Target, a YdbC family protein from Alkalihalobacillus: MLLKKIICTVRSGQEETFSIGQEQWKAIENCPGFIAQIGGWVKGRENVAMIAAAWDDLPSYKEFMENAHDPIYERTGQEGTIEKIEVRLDDSDGQGETILNEWLKSQNVSLEQEWSIGT

Starting binder, a 90-residue minibinder: GVEIRQVKAKELLGFLKDNLLIVNLKVGRDEDGNLIIFRVYYVPETNEAKAIIVDENGKEVDFTLSEEELEEYIEKAREMIEVFPGKSLY

Predicted structure:
């Protein structure tokens, strides 16, 4: 299983635009090998967003990144709202949705229900 | 050891820096059952790629990989990231 973890500092005053854009990622729900994606805002750091996603394997994730990702990202308008980004790619042998929730809970994230996909 | 690991990590620098990318690969478990992780990442402050071996808390541990194993983990990390030069990984 592949985990993708994103940590974003969102530009002051762009949080609403970022949040609306994040809802557009629902388009990935039927991508082959997609498991789940969840995220939200870090409590006490209101311009910091964290998103975690799980994919069956590396080939499924690569297919998505090669064929579906860029048109969706462009449509969200999120690129202009992001001041700083860090991306983590982990291999994992756990259960995808459970691991995502555990990580975000450990990061003190308040989950945004509208950002949830595959749950 | 460590010098060879850092030389091989440098090959990934261009891929890692575009997204402040961190790759974590499970190596195995130690004698006490603790998870051992091969980590490759970009250091913005020095503009370097680094490879370290850490526990599940991110603390560096003394764990030896053979040259063959090191090449395998570096290649696995490269396979995860190489298709995306200059691309946002958001």
């Amino acid at each position: 299983m592949l985990l993708k973890k994103i940590i974003c500092t969102v530009r002051s005053g762009q949080e609403e635009t970022f949040s609306i854009g994040q809802e557009q990622w629902k388009a990935i729900e039927n991508c082959p090998g997609f498991i789940a994606q969840i995220g939200g805002w870090v409590k006490g750091r209101e311009n910091v967003a964290m998103i975690a996603a799980a994919w069956d394997d590396l080939p499924s994730y690569k297919e998505f990144m090669e064929n579906a990702h860029d048109p969706i990202y462009e449509r969200t308008g999120q690129e202009g709202t992001i001041e700083k980004i860090e991306v983590r790619l982990d291999d994992s042998d756990g259960q995808g949705e459970t691991i995502l929730n555990e990580w975000l809970k450990s990061q003190n994230v308040s989950l945004e229900q509208e950002w949830s996909i595959g749950t | 050891g460590v010098e060879i690991r850092q030389v091989k990590a440098k090959e990934l620098l261009g891929f890692l820096k575009d997204n402040l990318l961190i790759v974590n690969l499970k190596v195995g478990r130690d004698e006490d059952g603790n998870l051992i992780i091969f980590r490759v990442y970009y250091v913005p402050e020095t503009n370097e790629a680094k490879a370290i071996i850490v526990d599940e808390n991110g603390k560096e541990v003394d764990f030896t990989l053979s040259e063959e194993e090191l090449e395998e983990y570096i290649e696995k990390a490269r396979e995860m990231i190489e298709v995306f030069p200059g691309k946002s990984l958001y």

The site includes an exposed strand edge around target residues 83–92, a helical face carrying target L58, Y61, K62 and M65, and a pocket lined by target I6, C8, F18, W25, Y73, I82 and I85. The binder presents its first strand, the end of its helix and its C-terminal tail.

All structures and binding outcomes here are computer predictions, not measurements. Each step mutates the incumbent, the best design so far. Mutations are always in the binder, and target residues are marked as such.

## Step 1: E79→L and L89→Y

Helix residue E79 hydrogen-bonds through its backbone to target K62. In the tail, L89 rests on target V87 and makes a backbone hydrogen bond to target K4. Do these mutations leave predicted binding intact?

Result: No, they impair it severely. The variant cannot be placed on the target with confidence, so no contacts explain the loss. The starting design stays.

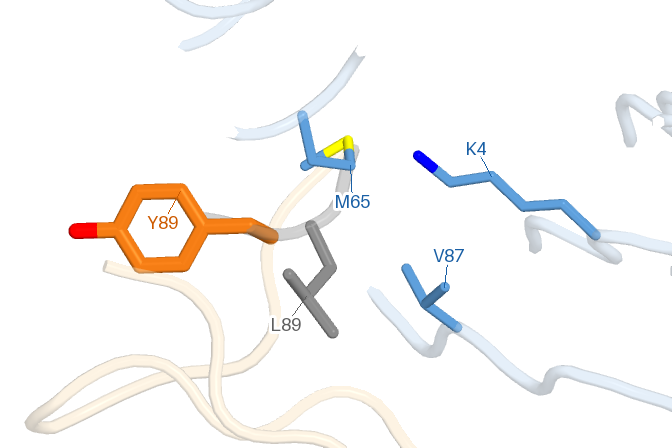
L89→Y near target K4, M65 and V87, with the old side chain gray, the new one orange and target residues blue. Here and below, any dashes link polar atoms that lie close in one sampled model; the description keeps to bonds found in a majority of the models.

## Step 2: N24→H and S88→T

Strand residue N24 pairs with the backbone of target L89 and D91 and hydrogen-bonds to target D90. Tail residue S88 touches target Y73. Do the mutations hurt or help predicted binding?

Result: They hurt and are dropped. H24 keeps the pairing but moves its hydrogen bond to target R88, T88 still touches target Y73, and binder N19 loses target V87. These changes offer no clear cause.

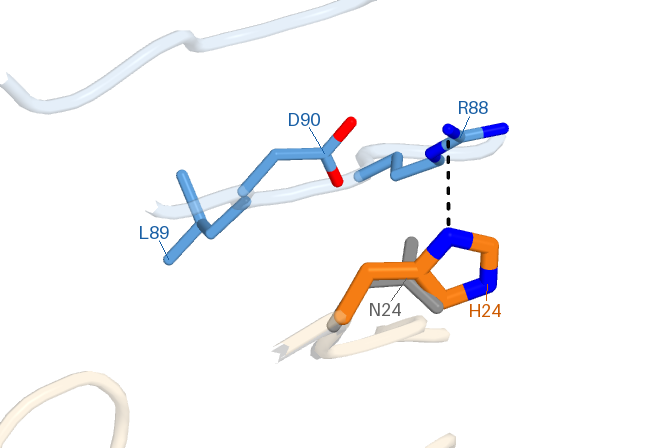
N24→H beside target R88, L89 and D90.

## Step 3: V83→P and P85→E

V83, near the helix's end, lies against target K62. P85, in the following loop, has no lasting target contact. Where is this variant predicted to land relative to the incumbent?

Result: Above it, and both mutations carry forward. P83 still meets target K62, E85 makes no lasting contact, and binder Y90 trades target C8 for I51. Proline restricts the backbone, so relocating it may position the tail better, though neither mutation is tested alone.

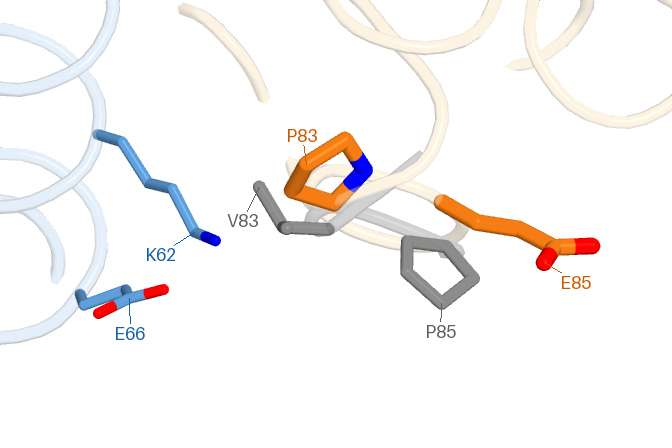
V83→P and P85→E with target K62 and E66.

## Step 4: N24→E and Y90→F

N24 hydrogen-bonds to target D90 from the paired strand. The terminal Y90 fills the pocket and hydrogen-bonds to target Q22 and Q78. Does predicted binding survive these mutations?

Result: Yes, and it improves, making this the new incumbent. E24 forms a salt bridge with target R88, although it sits near the like-charged target D90 and no longer pairs with target D91. F90 gives up the glutamine hydrogen bonds and a backbone bond to target K4, but keeps most of the packing and reaches target C8. Binder N19 and L20 now bond to the backbone of target I85, and binder D18 touches target K84.

A largely hydrophobic pocket may suit a ring with no hydroxyl to bury, but either mutation could supply the gain.

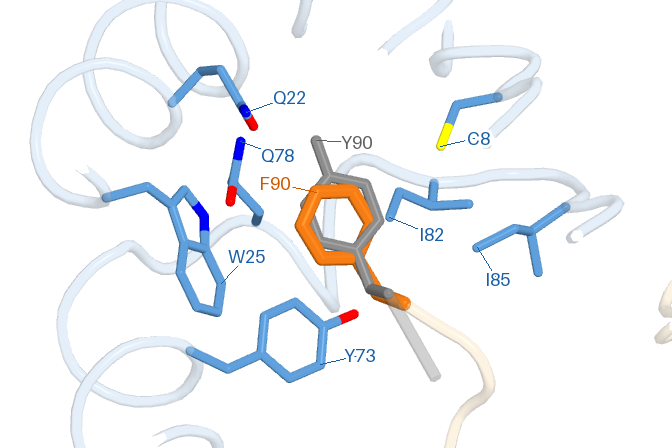
Y90→F among target C8, Q22, W25, Y73, Q78, I82 and I85.

## Step 5: I22→N and F84→L

Strand residue I22 lies across target E86 and R88 and pairs with target V87 and L89. Helix residue F84 covers target Y61, M65 and L89. Is the predicted effect helpful or harmful?

Result: Very harmful, so both are discarded. N22 keeps the pairing but loses target E86, L84 loses target L89, and the backbone bonds to target I85 disappear. Asparagine favors strands less than isoleucine does, which may loosen this edge.

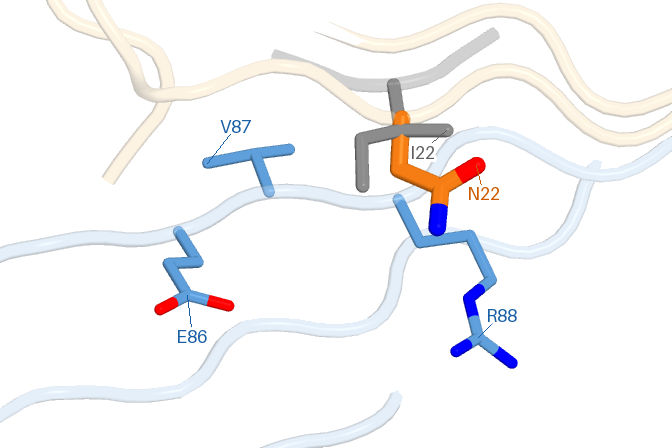
I22→N beside target E86, V87 and R88.

## Step 6: R39→D and L89→R

R39, on the binder's second strand, sits near the like-charged target R88. L89 now leans on target I85. How does the variant's predicted binding compare with the incumbent's?

Result: It falls far below. D39 removes the repulsion but finds no partner. R89 lies against target I85 and V87 and adds hydrogen bonds, while the binder's strand loses its bonds to target I85. Placing a charge against these hydrophobic residues is a plausible cost.

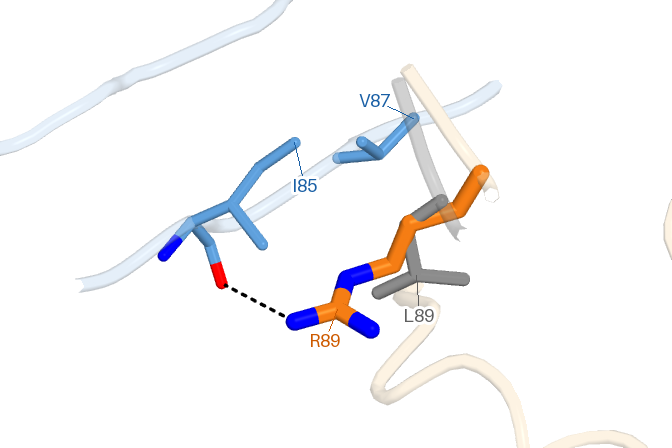
L89→R next to target I85 and V87.

## Step 7: P83→E and F84→L

P83 now rests on target M65, while F84 spans target Y61, M65 and L89. Is binding expected to remain intact?

Result: No, it weakens, and the incumbent holds. E83 touches target K62, M65 and E66, bringing two negative charges together. L84 only grazes the ring's former partners. Repulsion, or packing lost with nothing in its place, could be responsible.

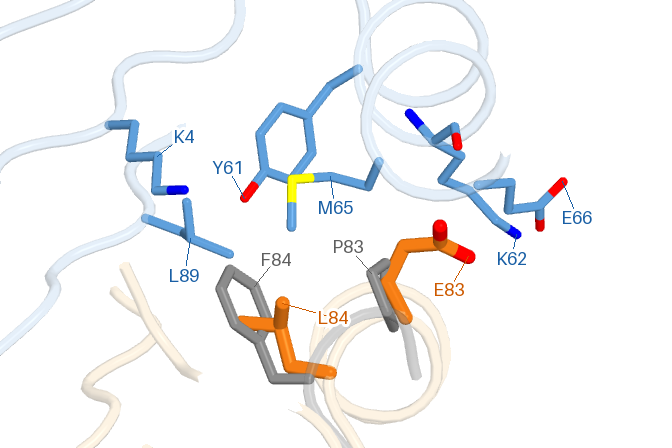
F84→L and P83→E with target K4, Y61, K62, M65, E66 and L89.

## Step 8: L21→A and E72→K

Strand residue L21 sits against target V87 and L89. Helix residue E72 has no regular target contact. Do these mutations hurt or help in the prediction?

Result: They hurt badly and are not kept. A21 scarcely reaches target V87, K72 stays out of the interface, and the strand's bonds to target I85 are lost. Alanine is probably too small to cover this hydrophobic patch, though the charge reversal could also affect the binder itself.

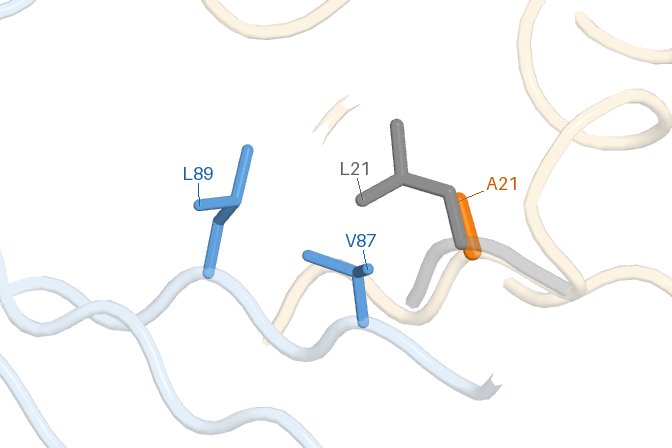
L21→A opposite target V87 and L89.

## Step 9: L89→W and F90→S

L89 touches target I85, and F90 fills the pocket. Where does the prediction place this variant?

Result: Far below the incumbent. W89 reaches target I6, I82 and I85, but S90 offers only backbone hydrogen bonds to target K4 and H69. A large ring one position earlier apparently cannot replace the lost pocket packing.

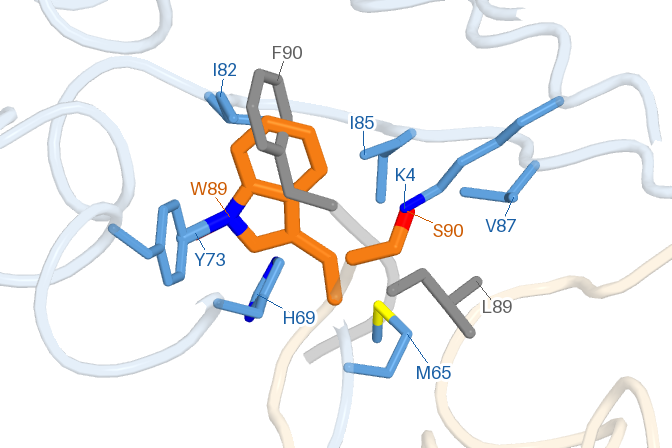
F90→S and L89→W with target K4, M65, H69, Y73, I82, I85 and V87.

## Step 10: L20→P and K26→V

L20 pairs with the backbone of target I85 and V87. Further along the strand, K26 just brushes target D91 and S92. Does the pair of mutations preserve predicted binding?

Result: No, it drops sharply, and both are discarded. P20 loses the pairing, while V26 remains peripheral. Proline has no amide hydrogen to donate and fits strands poorly, making it the likelier cause.

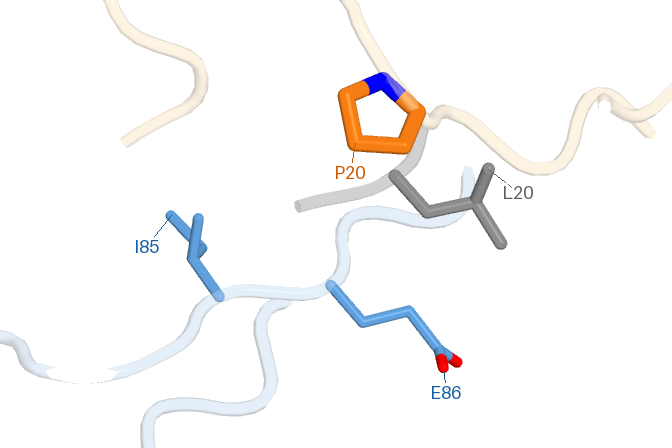
L20→P beside target I85 and E86.

## Step 11: K26→Y and R39→Y

K26 has only glancing contact with target D91 and S92, and R39 lies near target R88. Are the tyrosines predicted to hurt or help?

Result: Neither, so the incumbent stays. Y26 skims target D90 and Y39 skims target R88. The repulsion from R39 goes, but so does the salt bridge between binder E24 and target R88. These effects may cancel, or both may be minor.

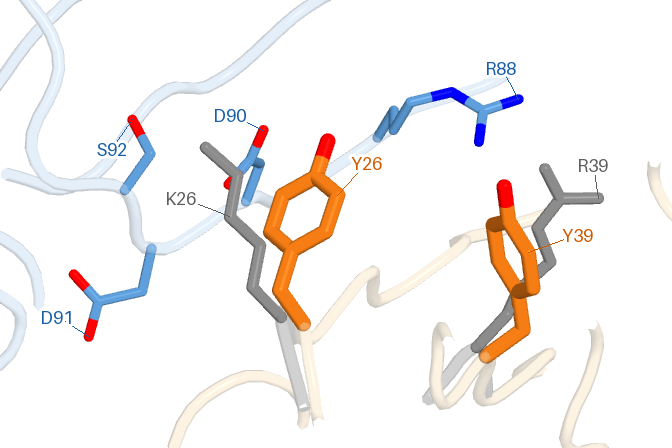
K26→Y and R39→Y near target R88, D90, D91 and S92.

## Step 12: L20→I and F84→E

L20 contributes backbone bonds to target I85 and V87, and F84 lies on target Y61, M65 and L89. Where is this variant expected to land?

Result: On par with the incumbent, which is retained. I20 preserves the pairing and adds contact with target E86. E84 exchanges packing for a salt bridge with target K4 and a hydrogen bond to target Y61. These polar contacts may compensate for the missing ring, although I20 could also be offsetting a loss.

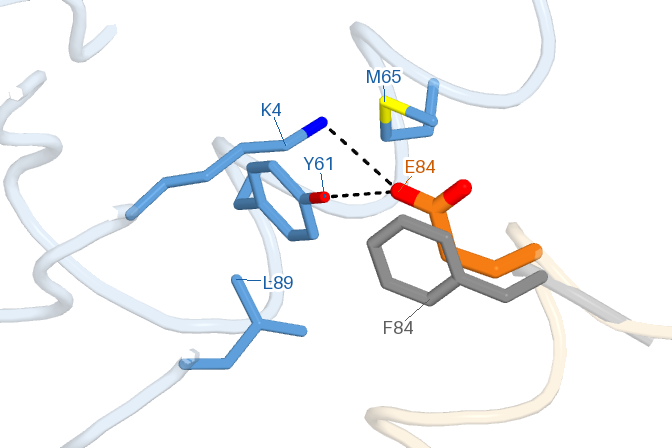
F84→E among target K4, Y61, M65 and L89.

## Step 13: F84→N and F90→G

F84 covers target Y61, M65 and L89, while F90 sits among the pocket's aromatic and aliphatic residues. Do these mutations leave modelled binding intact?

Result: No, they impair it and are dropped. The binder shifts on the target. N84 hydrogen-bonds to target D70 and the backbone of target M65, G90 makes only a backbone bond to target K4, and the salt bridges to target K62 and D70 break. Removing the ring from the pocket probably costs an anchor.

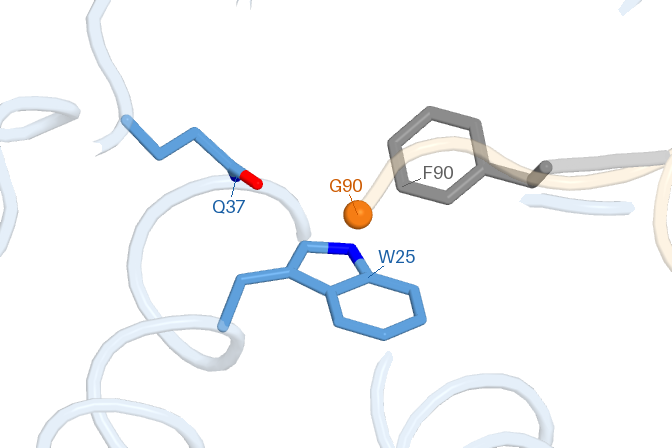
F90→G with target W25 and Q37, the old binder overlaid on the new pose.

## Step 14: E24→R and M80→Y

E24 forms a salt bridge with target R88, and helix residue M80 nestles against target L58 and L89. Is predicted binding hurt or helped?

Result: It is hurt considerably, and the incumbent remains. R24 forms a salt bridge with target D90 but approaches the positive target K5. Y80 adds contact with target L2, while the strand's bonds to target I85 vanish. Repulsion or the stiffer, bulkier ring may outweigh the new contacts.

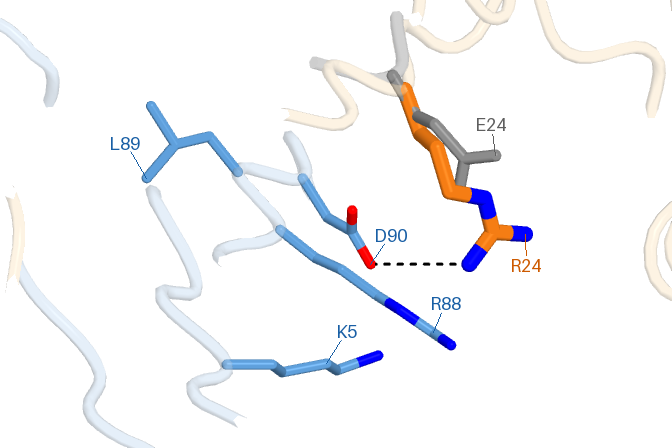
E24→R with target K5, R88, L89 and D90.

## Step 15: D18→E and L89→F

Loop residue D18 touches target K84, and L89 touches target I85. Where does this variant stand in predicted binding?

Result: Far below the incumbent. E18 loses its contact, and F89 moves onto target V87 and L89, with a backbone bond to target K4. A larger side chain may seat the tail less well, but its effect cannot be separated from that of E18.

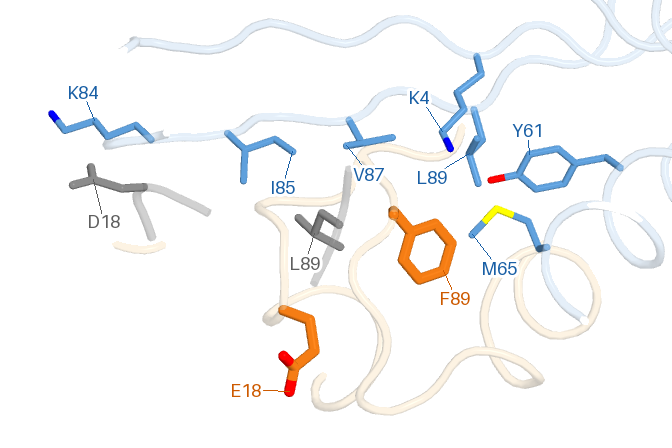
L89→F and D18→E with target K4, Y61, M65, K84, I85, V87 and L89.

## Step 16: E24→M and E82→M

E24 forms a salt bridge with target R88, and helix residue E82 forms one with target K62. Does predicted binding hold up with two methionines?

Result: No, it suffers heavily, so neither is kept. M24 pairs with target L89 and D91 and touches target D90, but M82 has no lasting contact. Losing both salt bridges, along with the strand's bonds to target I85, is a likely explanation.

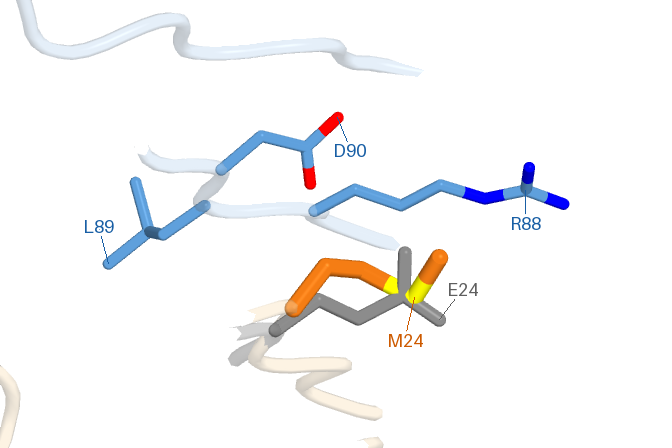
E24→M beside target R88, L89 and D90.

## Step 17: L21→W and E24→N

L21 covers target V87 and L89, while E24 engages target R88. Are the mutations expected to hurt or help binding?

Result: They hurt greatly and are discarded. N24 recovers its original contacts with target D90 and D91. W21 touches target L89 but loses V87, and the strand's bonds to target I85 go. Tryptophan may be too bulky here, though reverting position 24 may also contribute.

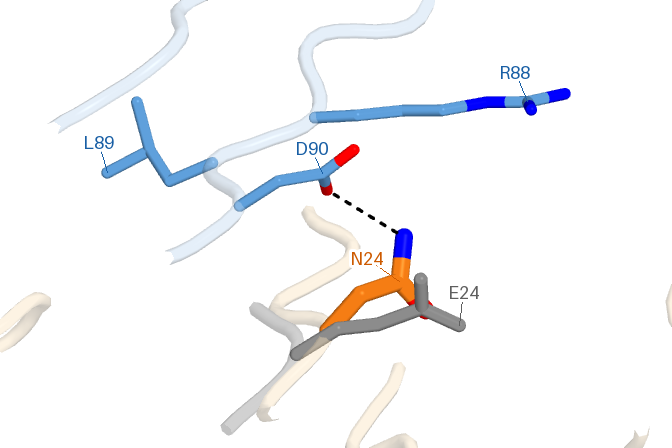
E24→N beside target R88, L89 and D90.

## What the target wants

The best design comes from step 4. It carries N24→E, V83→P, P85→E and Y90→F, and is predicted to bind far better than the start, with a confidently modelled interface.

Final binder: GVEIRQVKAKELLGFLKDNLLIVELKVGRDEDGNLIIFRVYYVPETNEAKAIIVDENGKEVDFTLSEEELEEYIEKAREMIEPFEGKSLF

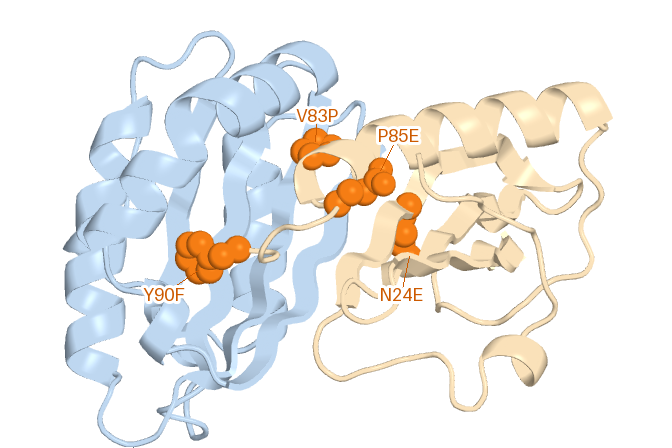
The final complex, with the target pale blue, the binder pale orange and side chains that differ from the start as orange spheres.

Because mutations come in pairs, preferences at single positions are inferences. The predictions favor an aromatic ring at binder position 90, filling the pocket around target I6, F18, W25 and Y73. Phenylalanine serves in the best design, while variants with serine or glycine lose ground. Leucine is favored beside it at 89, where every aromatic or charged replacement belongs to a much poorer design.

Along the target's strand edge, the predictions favor backbone pairing from binder positions 20–24 to target I85, V87 and L89. Position 20 accepts leucine or isoleucine, but proline is best avoided. Medium-sized hydrophobic residues suit 21 and 22. Glutamate is favored at 24, opposite target R88, though its salt bridge appears dispensable in one variant. Positions 26 and 39 seem peripheral.

On the helical face, the predictions favor methionine at binder position 80, glutamate at 82 opposite target K62, and proline at 83 rather than an acid near target E66. Position 84 appears to need either a ring covering target Y61, M65 and L89 or a glutamate reaching target K4 and Y61, and both variants with leucine there fare worse.